User: I want to understand a surface on a phospholipid/glycerol acyltransferase domain-containing protein from Geothermobacter hydrogeniphilus. The part the binder covers is largely greasy, built from helices rich in leucine, valine, phenylalanine and tryptophan, with a few positive charges around it. These are the two chains.
Target: MSLPLFDPAVVPSGVPVRGNRFSRWFGRLLMRLGGWRIEGRFPDAPKMQIIVVPHTSNWDFVVGIQAVIALGIDAHWLAKHTLFESCLGPVLRRLGGIPVNRQAPRGAVEQIVELFNTRPALMLAITPEGTRRKVQHWKSGFYRIAWRAGVPLVPVFIDYRRKVIGILPPHPLSGDYDADLPVIRKLFADVTPKRPSCFQKPG
Starting binder: EEEEEEEEEEEEYLKFKIKLIVLFVRLEEAYERRKRGGGGGDEEFEEAAREFLEFIEKYAKKHPSKSTVKALEKFVEAYLLS

Computed backbone of the complex, before any changes:
Amino acid sequence: MSLPLFDPAVVPSGVPVRGNRFSRWFGRLLMRLGGWRIEGRFPDAPKMQIIVVPHTSNWDFVVGIQAVIALGIDAHWLAKHTLFESCLGPVLRRLGGIPVNRQAPRGAVEQIVELFNTRPALMLAITPEGTRRKVQHWKSGFYRIAWRAGVPLVPVFIDYRRKVIGILPPHPLSGDYDADLPVIRKLFADVTPKRPSCFQKPG
Amino acid sequence: EEEEEEEEEEEEYLKFKIKLIVLFVRLEEAYERRKRGGGGGDEEFEEAAREFLEFIEKYAKKHPSKSTVKALEKFVEAYLLS
């Protein structure tokens, strides 16, 4: 029985896209090699903030990037600007990487809100967790960005047991981080991360 | 000992995927430079394609999957013709 990688409806027409039929084929091949599939759908919007949870290993980045290539979505992600100074810088930028300058006069939240406000379209993936090794404390930056920019907050999970990347409906924000955080974290309660669980081959 | 062996296999597979993605992006960059006609890009593109194919072949020898290898080879051939 053949299982599709994802429903074509996962990417509504208003979602920013990139790539071509060959790059999408390549991404889909990578997902097939690992046994991954995608469930859910993105909101039909040109701007959104994606939070990817859990983020516990280098595998999370690879799994996410192959999905981005396979879907052909114009998704972006943040990293320290020093990562882009190496010979891999052009590759990282082409894969959607955006350098963050922590020494700028404005803080990171303000810079990212400005990115959302000045671009006609932006899918931005942010990891709320502080470290890939252990989930300790979510930082409020992701919440303040989505709230101030007025963009949908889209939860995305990576489940290594089922090998599913799940796109959940946009989560409404009340403006009260302390009130919303427990509800948001609960969305990921049944997800199997790569690291703290039993080791499983990615397949 | 079993746990160490599984971690080594996972790390090798992770490195394979990372490098395959990097080589693909570089192949796309070389293709775009060749297409724009901004200079001698033919050798760069052919080298990128050769490196990509050689890497796939090396992996195929370690993990013989005929359909996977053929799919990857057809992908590169189609990309070169576009």
């Amino acid at each position: 029985m053949s299982l599709p990688l994802f429903d074509p409806a996962v990417v509504p027409s208003g979602v920013p896209v990139r790539g071509n039929r060959f790059s999408r084929w390549f991404g889909r091949l990578l997902m097939r090699l690992g046994g991954w599939r995608i469930e859910g759908r993105f909101p039909d919007a040109p701007k959104m903030q994606i939070i990817v949870v859990p983020h516990t290993s280098n595998w999370d980045f690879v799994v996410g990037i192959q999905a981005v290539i396979a879907l052909g979505i114009d998704a972006h992600w943040l990293a320290k600007h020093t990562l882009f100074e190496s010979c891999l810088g052009p590759v990282l930028r082409r894969l959607g990487g955006i350098p963050v300058n922590r020494q700028a006069p404005r803080g990171a939240v303000e810079q990212i809100v400005e990115l959302f406000n000045t671009r006609p379209a932006l899918m931005l993936a942010i990891t709320p967790e502080g470290t890939r090794r252990k989930v300790q404390h979510w930082k409020s930056g992701f919440y303040r960005i989505a709230w101030r920019a007025g963009v949908p907050l889209v939860p995305v999970f990576i489940d290594y047991r089922r090998k599913v990347i799940g796109i959940l409906p946009p989560h409404p924000l009340s403006g009260d981080y302390d009130a919303d955080l427990p509800v948001i974290r609960k969305l990921f309660a049944d997800v199997t991360p790569k690291r703290p669980s039993c080791f499983q081959k990615p397949g | 000992e079993e746990e160490e062996e599984e971690e080594e296999e996972e790390e090798e597979y992770l490195k394979f995927k990372i490098k395959l993605i990097v080589l693909f992006v570089r192949l796309e960059e070389a293709y775009e430079r060749r297409k724009r006609g901004g200079g001698g890009g033919d050798e760069e593109f052919e080298e990128a394609a050769r490196e990509f194919l050689e890497f796939i072949e090396k992996y195929a020898k370690k993990h013989p999957s005929k359909s996977t290898v053929k799919a990857l080879e057809k992908f590169v051939e189609a990309y070169l013709l576009s």
How does the starting binder sit on that surface?

Advisor: It is an 82-residue minibinder that lies on the target mainly through its first helix, with help from its third. Every verdict on binding here rests on a predicted interface score, and the structures are computed too; nothing has been measured.

In the starting model, binder Leu14, Ile18, Ile21, Val22 and Val25 run along helix 1 and meet target Trp59, Val62, Ile65, Leu88, Val91 and Leu95. Binder Phe24 and Phe75 reach target Phe26, and Tyr79 rests on target Phe22. Charge adds to this: binder Glu10 pairs with target Lys194, while Glu28 and Glu32 pair with target Arg94.

User: Take Y13W first. Tyr13 is on helix 1 of the binder and lies against target Trp59. Would the mutation be predicted to help or hurt the interaction with the target?

Advisor: Neither, really. The design is predicted to bind about as well as the start, which remains the running best. Trp13 keeps the contact with target Trp59 and adds one with Leu33. Both side chains are large and aromatic, so one probably does the other's job here.

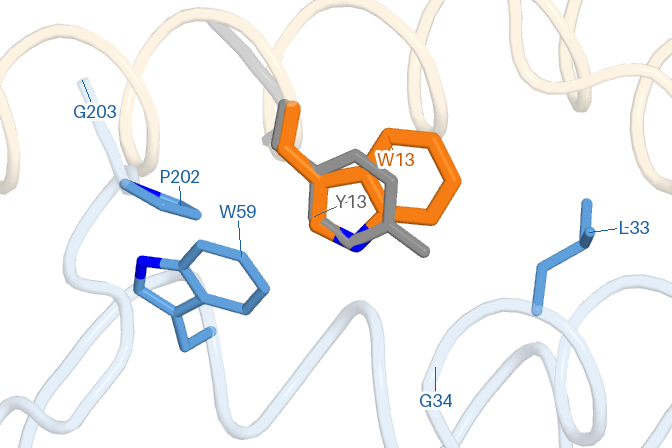
Y13W on the binder, with the old side chain in gray, the new one in orange, and target residues Leu33 and Trp59 among those in blue. Each close-up shows one of several predicted models, with close polar atoms joined by dashes; some don't hold up in repeat predictions, and the text doesn't count them.

User: Next, V25D on the starting binder. Val25 is further along helix 1, packed against target Val91, Arg94 and Leu95. Could you give me your verdict: a help, a hindrance, or neither for binding the target?

Advisor: A hindrance, by the prediction: the design comes out plainly worse, and the start stays in place. The model no longer settles on a trustworthy placement, so no contacts can be read for Asp25. A likely reason is that a negative charge is a poor replacement for a greasy side chain beside Val91 and Leu95, even with Arg94 close by.

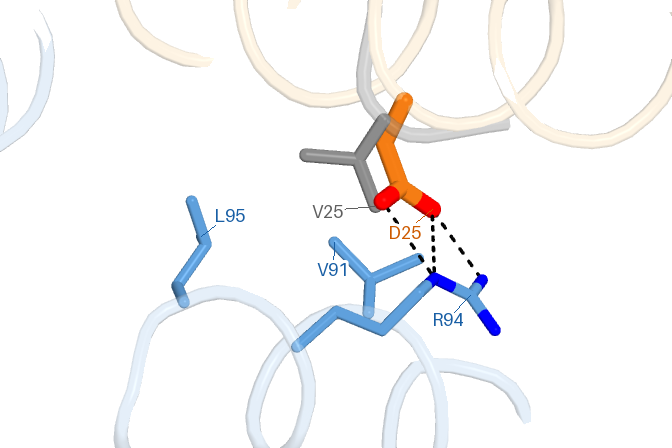
V25D on the binder, beside target residues Val91, Arg94 and Leu95.

User: Now three mutations at once on the starting binder, all on helix 1: Y13D, I21L and E29I. Tyr13 touches target Trp59, Ile21 packs on Leu30, Ile65 and Leu95, and Glu29 lies along Arg94. Is this design predicted to have better affinity for the target than the running best has?

Advisor: No, about equal affinity is predicted, so none of the three is carried forward. Asp13 still touches Trp59, Leu21 keeps only Ile65, and Ile29 moves to target Pro90. Elsewhere, binder Leu14 gains Asn58, Lys17 gains Trp59 and Ala71 gains Leu29. Those gains may offset the losses, but with three changes together no single one can be judged.

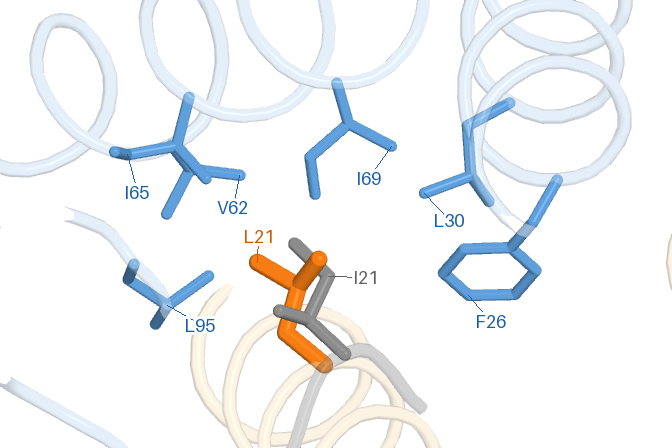
I21L on the binder, facing target residues Leu30, Ile65 and Leu95, among others.

User: Then E28N with Y79M, again on the starting binder. Glu28 on helix 1 forms a salt bridge with target Arg94, and Tyr79 on helix 3 packs on Phe22. Do these mutations undermine what the running best already does well against the target?

Advisor: No, the design is predicted to build on it, and by a large margin. It becomes the running best, with both mutations kept.

Asn28 now hydrogen-bonds to target Asn20, and Met79 stays on Phe22. Arg94 is not left alone: binder Glu29 takes up a salt bridge with it, although Glu32 loses its own. Lys17 gives up a hydrogen bond to the backbone of Leu30 but gains contact with Trp59, and Arg26 gains Val91. One plausible reading is that a polar, uncharged residue suits position 28 once a neighbor holds the arginine. The two mutations came together, so neither can claim the credit.

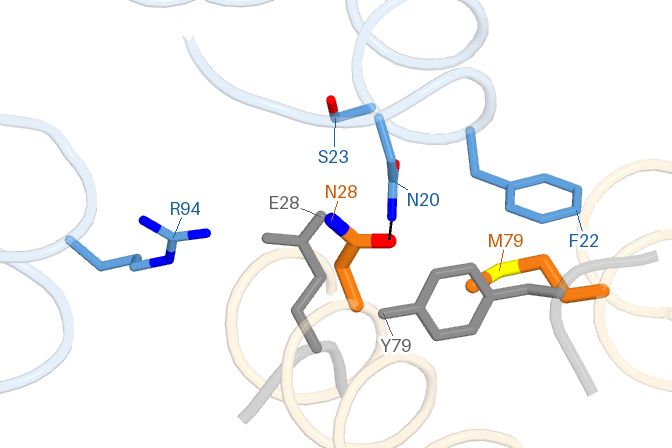
E28N and Y79M on the binder, near target residues Asn20, Phe22 and Arg94.

User: On that new running best, consider E3F. Glu3 is near the start of helix 1 and has no lasting contact with the target in this model. Would you expect it to help or hurt?

Advisor: Neither, really; predicted binding is about the same, and Glu3 stays. Phe3 does no more than graze target Gln200. A large aromatic ring probably gains little where it finds so little surface to cover.

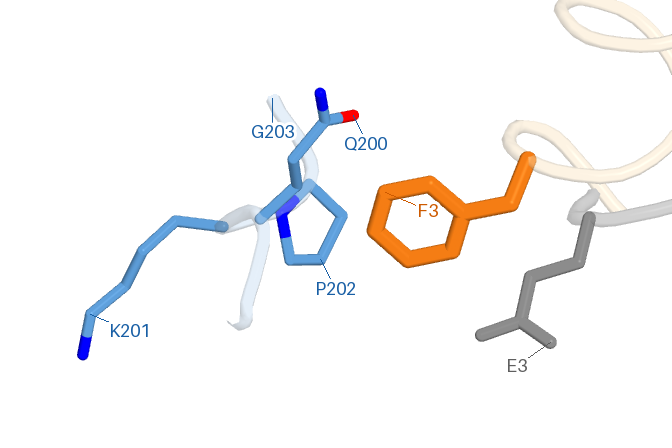
E3F on the binder, with target residues Gln200, Lys201 and Pro202 nearby.

User: What about F24V together with F52Y? Phe24 on helix 1 packs on target Ser23 and Phe26, and Phe52 on helix 2 also packs on Phe26. What is your verdict: a help, a hindrance, or neither?

Advisor: A hindrance: the design is predicted to bind plainly worse, and the running best is unchanged. Val24 keeps Phe26 but loses Ser23, Tyr52 has no lasting contact, and binder Leu72 also comes away from Phe26. The pair probably costs greasy contact around that phenylalanine, though the share due to each mutation is unknown.

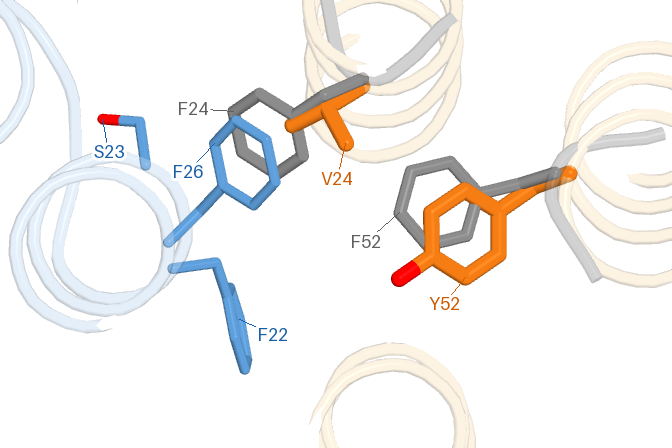
F24V and F52Y on the binder, around target residues Phe22, Ser23 and Phe26.

User: E4W, then. Glu4 is near the start of helix 1 and makes no steady contact with the target. Does the prediction give the binder better affinity than the running best has?

Advisor: No, about equal affinity, so Glu4 stays. Trp4 finds no steady contact either. A bigger aromatic side chain has little to offer if it does not meet the target, which probably explains the flat result.

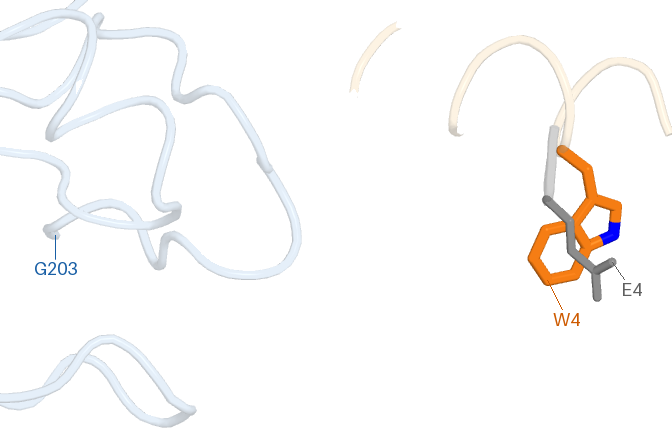
E4W on the binder, with target residue Gly203 the only one drawn.

User: H63F is next. His63 sits in the loop leading into helix 3, without a steady contact of its own. Does changing it undermine what the running best already does well?

Advisor: No, it is predicted to build on it, with a plain improvement, and H63F is carried forward. Phe63 itself only skims target Leu33, but its neighbor Pro64 now packs there, and Leu72 gains Trp25. There are losses too: Ala71 leaves Leu29, while Leu72 and Phe75 leave Phe26. The tally of contacts is therefore mixed. A greasy ring may simply suit the area near Leu33 better than a more polar histidine.

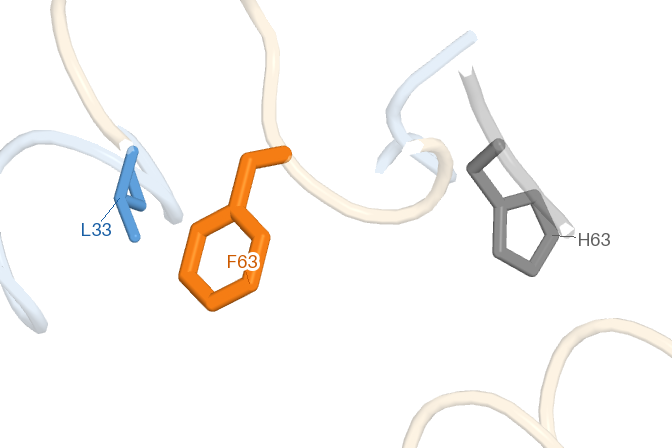
H63F on the binder, with the old binder laid onto the new pose, near target residue Leu33.

User: With Phe63 in place, Y13W can be asked again. Tyr13 still packs on target Trp59. Would it help or hurt now?

Advisor: Neither, really. The predicted binding is again about equal, and Tyr13 stays. Trp13 holds the same contact with Trp59, and binder Ile21 gains Ile65. As in the starting binder, swapping one large aromatic for another appears to change little here.

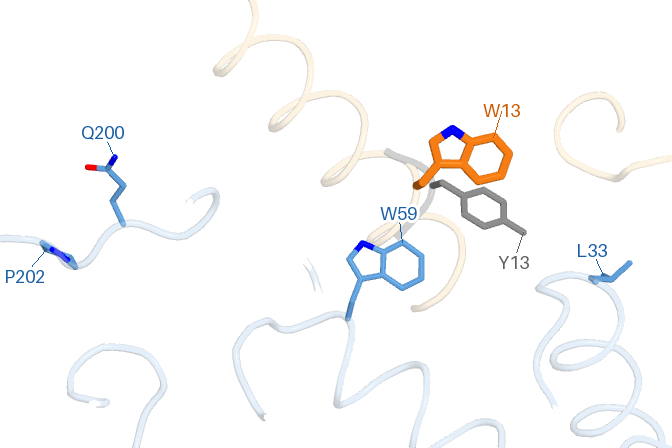
Y13W on the updated binder, with target residues Leu33, Trp59, Gln200 and Pro202.

User: Go back to position 24, this time with F24W alone. Phe24 is packing on target Ser23 and Phe26. Could this be a help, a hindrance, or neither for binding?

Advisor: A hindrance, and a large one by the prediction, so Phe24 is kept. The contacts do not explain it well: Trp24 keeps Ser23 and Phe26 and even adds Phe22, and Lys17 regains its hydrogen bond to the backbone of Leu30. Only Arg26's contact with Val91 disappears. The extra bulk of tryptophan may be hard to fit, but that is a guess.

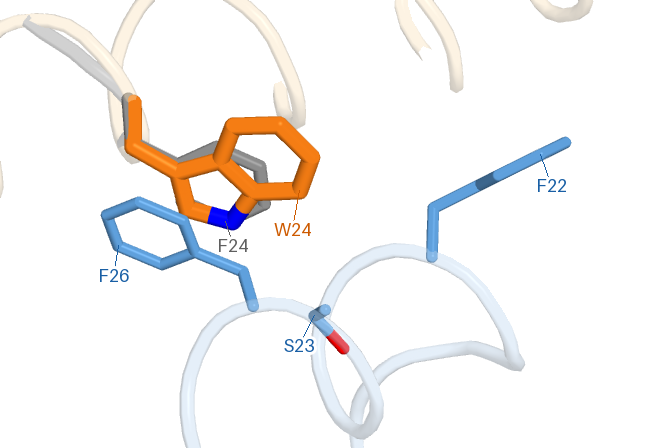
F24W on the binder, against target residues Phe22, Ser23 and Phe26.

User: Now K17L, A30G and K62R together. Lys17 on helix 1 hydrogen-bonds to target Gln66; Ala30 on helix 1 and Lys62 at helix 2 have no steady contact. Is better affinity predicted than for the running best?

Advisor: Yes, better affinity is predicted, by a plain margin, and all three mutations are carried forward. Leu17 trades the hydrogen bond for packing on Trp59 and Val62, while Gly30 and Arg62 still touch nothing steadily. Greasy leucine matches those two neighbors, which may contribute, but the three changes were not separated.

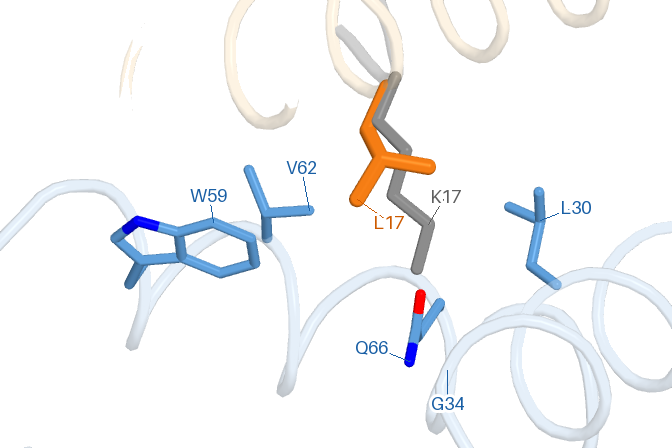
K17L on the binder, beside target residues Trp59, Val62 and Gln66, among others.

User: Try G38D on this running best. Gly38 is in the glycine-rich loop after helix 1, away from the target. Does it undermine what is already working?

Advisor: No, it keeps pace: predicted binding is about the same, and Gly38 stays. Asp38 makes no steady contact either. With the target out of reach, the added charge probably has little to act on.

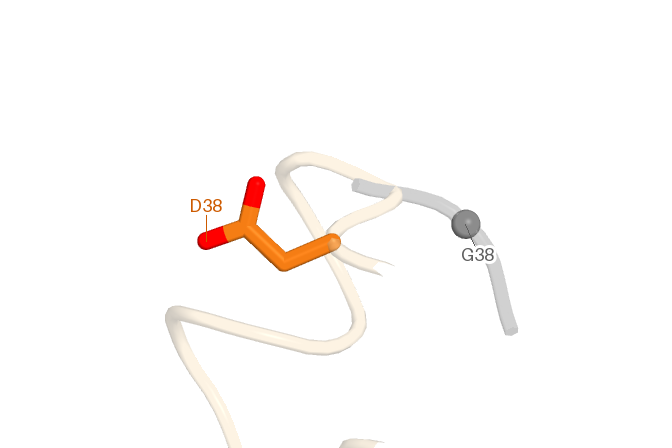
G38D on the binder, with the old binder laid onto the new pose and no target residue close enough to be drawn.

User: I18R with A78L, then. Ile18 on helix 1 packs on target Val62, and Ala78 on helix 3 just brushes Phe22. Would the pair help or hurt?

Advisor: Hurt, according to the prediction: the design is plainly worse, and neither mutation is kept. Arg18 only skims Asn58 and Val62, and Leu78 touches Phe22 as lightly as alanine did. Binder Ser82 also loses a hydrogen bond to target Arg21. A charged side chain is probably a poor match for Val62, though the pairing leaves the blame unsettled.

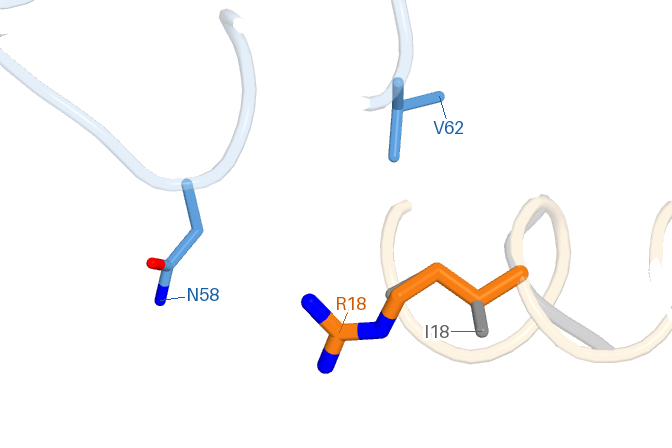
I18R on the binder, near target residues Asn58 and Val62.

User: What if Leu17 goes back to lysine, alongside F75V? Leu17 packs on target Trp59 and Val62, and Phe75 on helix 3 packs on Phe22 and Trp25. A help, a hindrance, or neither for L17K with F75V?

Advisor: Neither, really; the prediction is about equal, and the running best keeps Leu17 and Phe75. Lys17 recovers the hydrogen bond to Gln66, and Val75 still packs on Phe22 and Trp25. Phe24 gains Phe22, Thr68 gains Leu29 and Leu72 gains Phe26, while Ser82 loses both Arg21 and Phe22. Gains and losses may balance. The result also warns against treating Leu17 as essential.

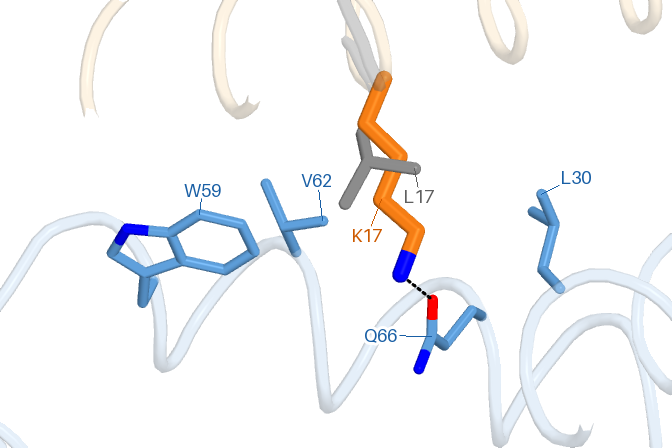
L17K on the binder, with target residues Leu30, Trp59, Val62 and Gln66.

User: Consider I18Y with S82L. Ile18 packs on target Val62, and Ser82, at the binder's very end, hydrogen-bonds to Arg21 and packs on Phe22. Is the affinity predicted to be better than the running best's?

Advisor: No, much poorer affinity is predicted, and both original residues stay. Tyr18 leaves Val62 for Leu88, Leu82 keeps Phe22 but not the hydrogen bond to Arg21, and Leu17 loses Trp59. Tyrosine's larger size may disturb the packing around position 18, but the loss at Ser82 could matter as well.

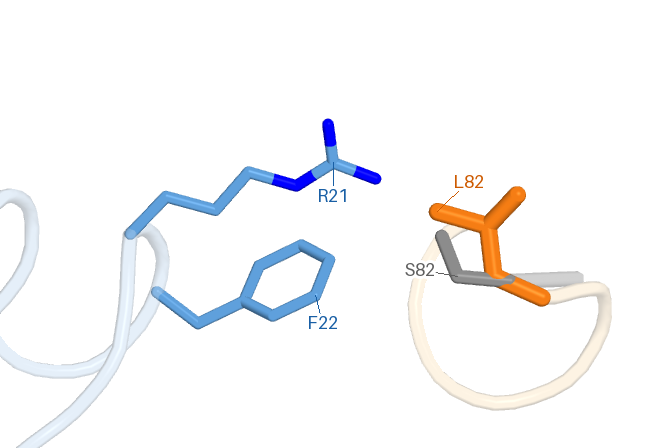
S82L on the binder, near target residues Arg21 and Phe22.

User: And E6A? Glu6, early in helix 1, only grazes target Pro196 and Phe199. Does losing it undermine the running best?

Advisor: No, the design keeps pace, with about the same predicted binding, and Glu6 is kept. Ala6 has no steady contact. Since glutamate had only a light touch there, little was probably at stake.

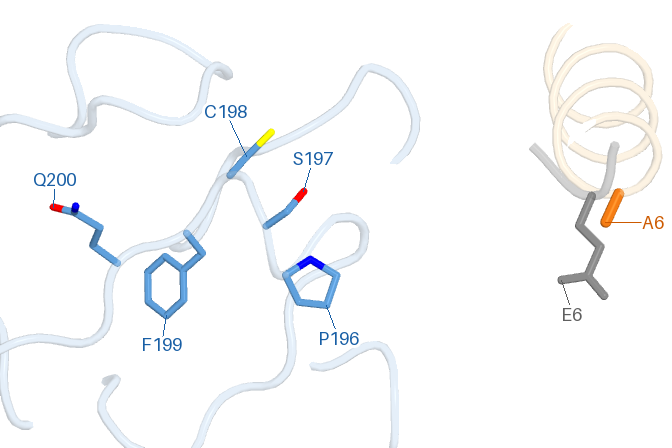
E6A on the binder, near target residues Pro196, Phe199 and Gln200, among others.

User: Take F24P with P64I. Phe24 packs on target Ser23 and Phe26, and Pro64 in the loop packs on Leu33. Would these help or hurt?

Advisor: Hurt, and by a large margin in the prediction, so the running best stands. The model gives no dependable placement for the binder, and contacts for Pro24 and Ile64 cannot be read. Proline tends to disrupt a helix, which may be the trouble at position 24, but P64I was changed too.

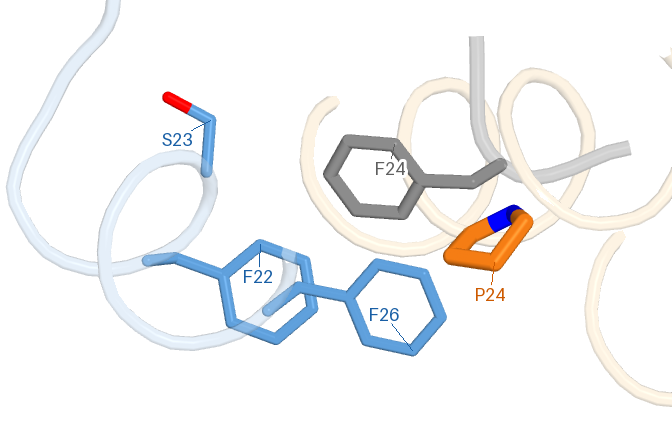
F24P on the binder, where the old side chain faced target residues Phe22, Ser23 and Phe26.

User: Which design is the best overall, then?

Advisor: The one that brought in K17L, A30G and K62R on top of E28N, Y79M and H63F. It is predicted to bind far better than the starting binder, with a confidently modelled interface.
Final binder: EEEEEEEEEEEEYLKFLIKLIVLFVRLNEGYERRKRGGGGGDEEFEEAAREFLEFIEKYAKRFPSKSTVKALEKFVEAMLLS

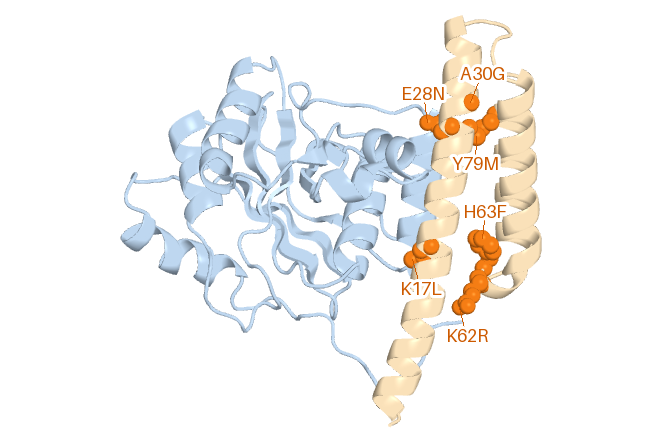
The whole final complex, with the target in pale blue, the binder in pale orange, and the side chains that differ from the start as orange spheres.

User: What does this target want from a binder?

Advisor: The predictions favor a greasy helix 1 face. Val25 should stay small and greasy, since aspartate alone was costly beside target Val91 and Leu95. Phe24 looks particularly demanding: tryptophan alone was much worse, and the designs with valine or proline also lost ground, though each carried a second mutation. Ile18 is best kept against Val62; arginine and tyrosine both appeared in poorer designs, again with partners.

Position 17 is more forgiving. Leucine arrived in a better design, yet lysine did about as well when paired with F75V. Position 13 accepts tyrosine or tryptophan against Trp59, and even aspartate was tolerated within a triple mutation.

At the other end of the patch, the predictions favor Asn28 near Asn20 together with Met79 on Phe22, while Glu29 holds Arg94. That pair was never split, so keep them together. Phe63 has clearer support, as it improved the prediction on its own near Leu33. Ser82, which reaches Arg21 and Phe22, is a reasonable residue to keep, but its worth was not isolated.

Avoid placing charge into the greasy stretch at Val25, or assuming that a larger aromatic must improve Phe24. Expect little from positions 3, 4, 6 and 38, where single mutations left the predicted binding about level.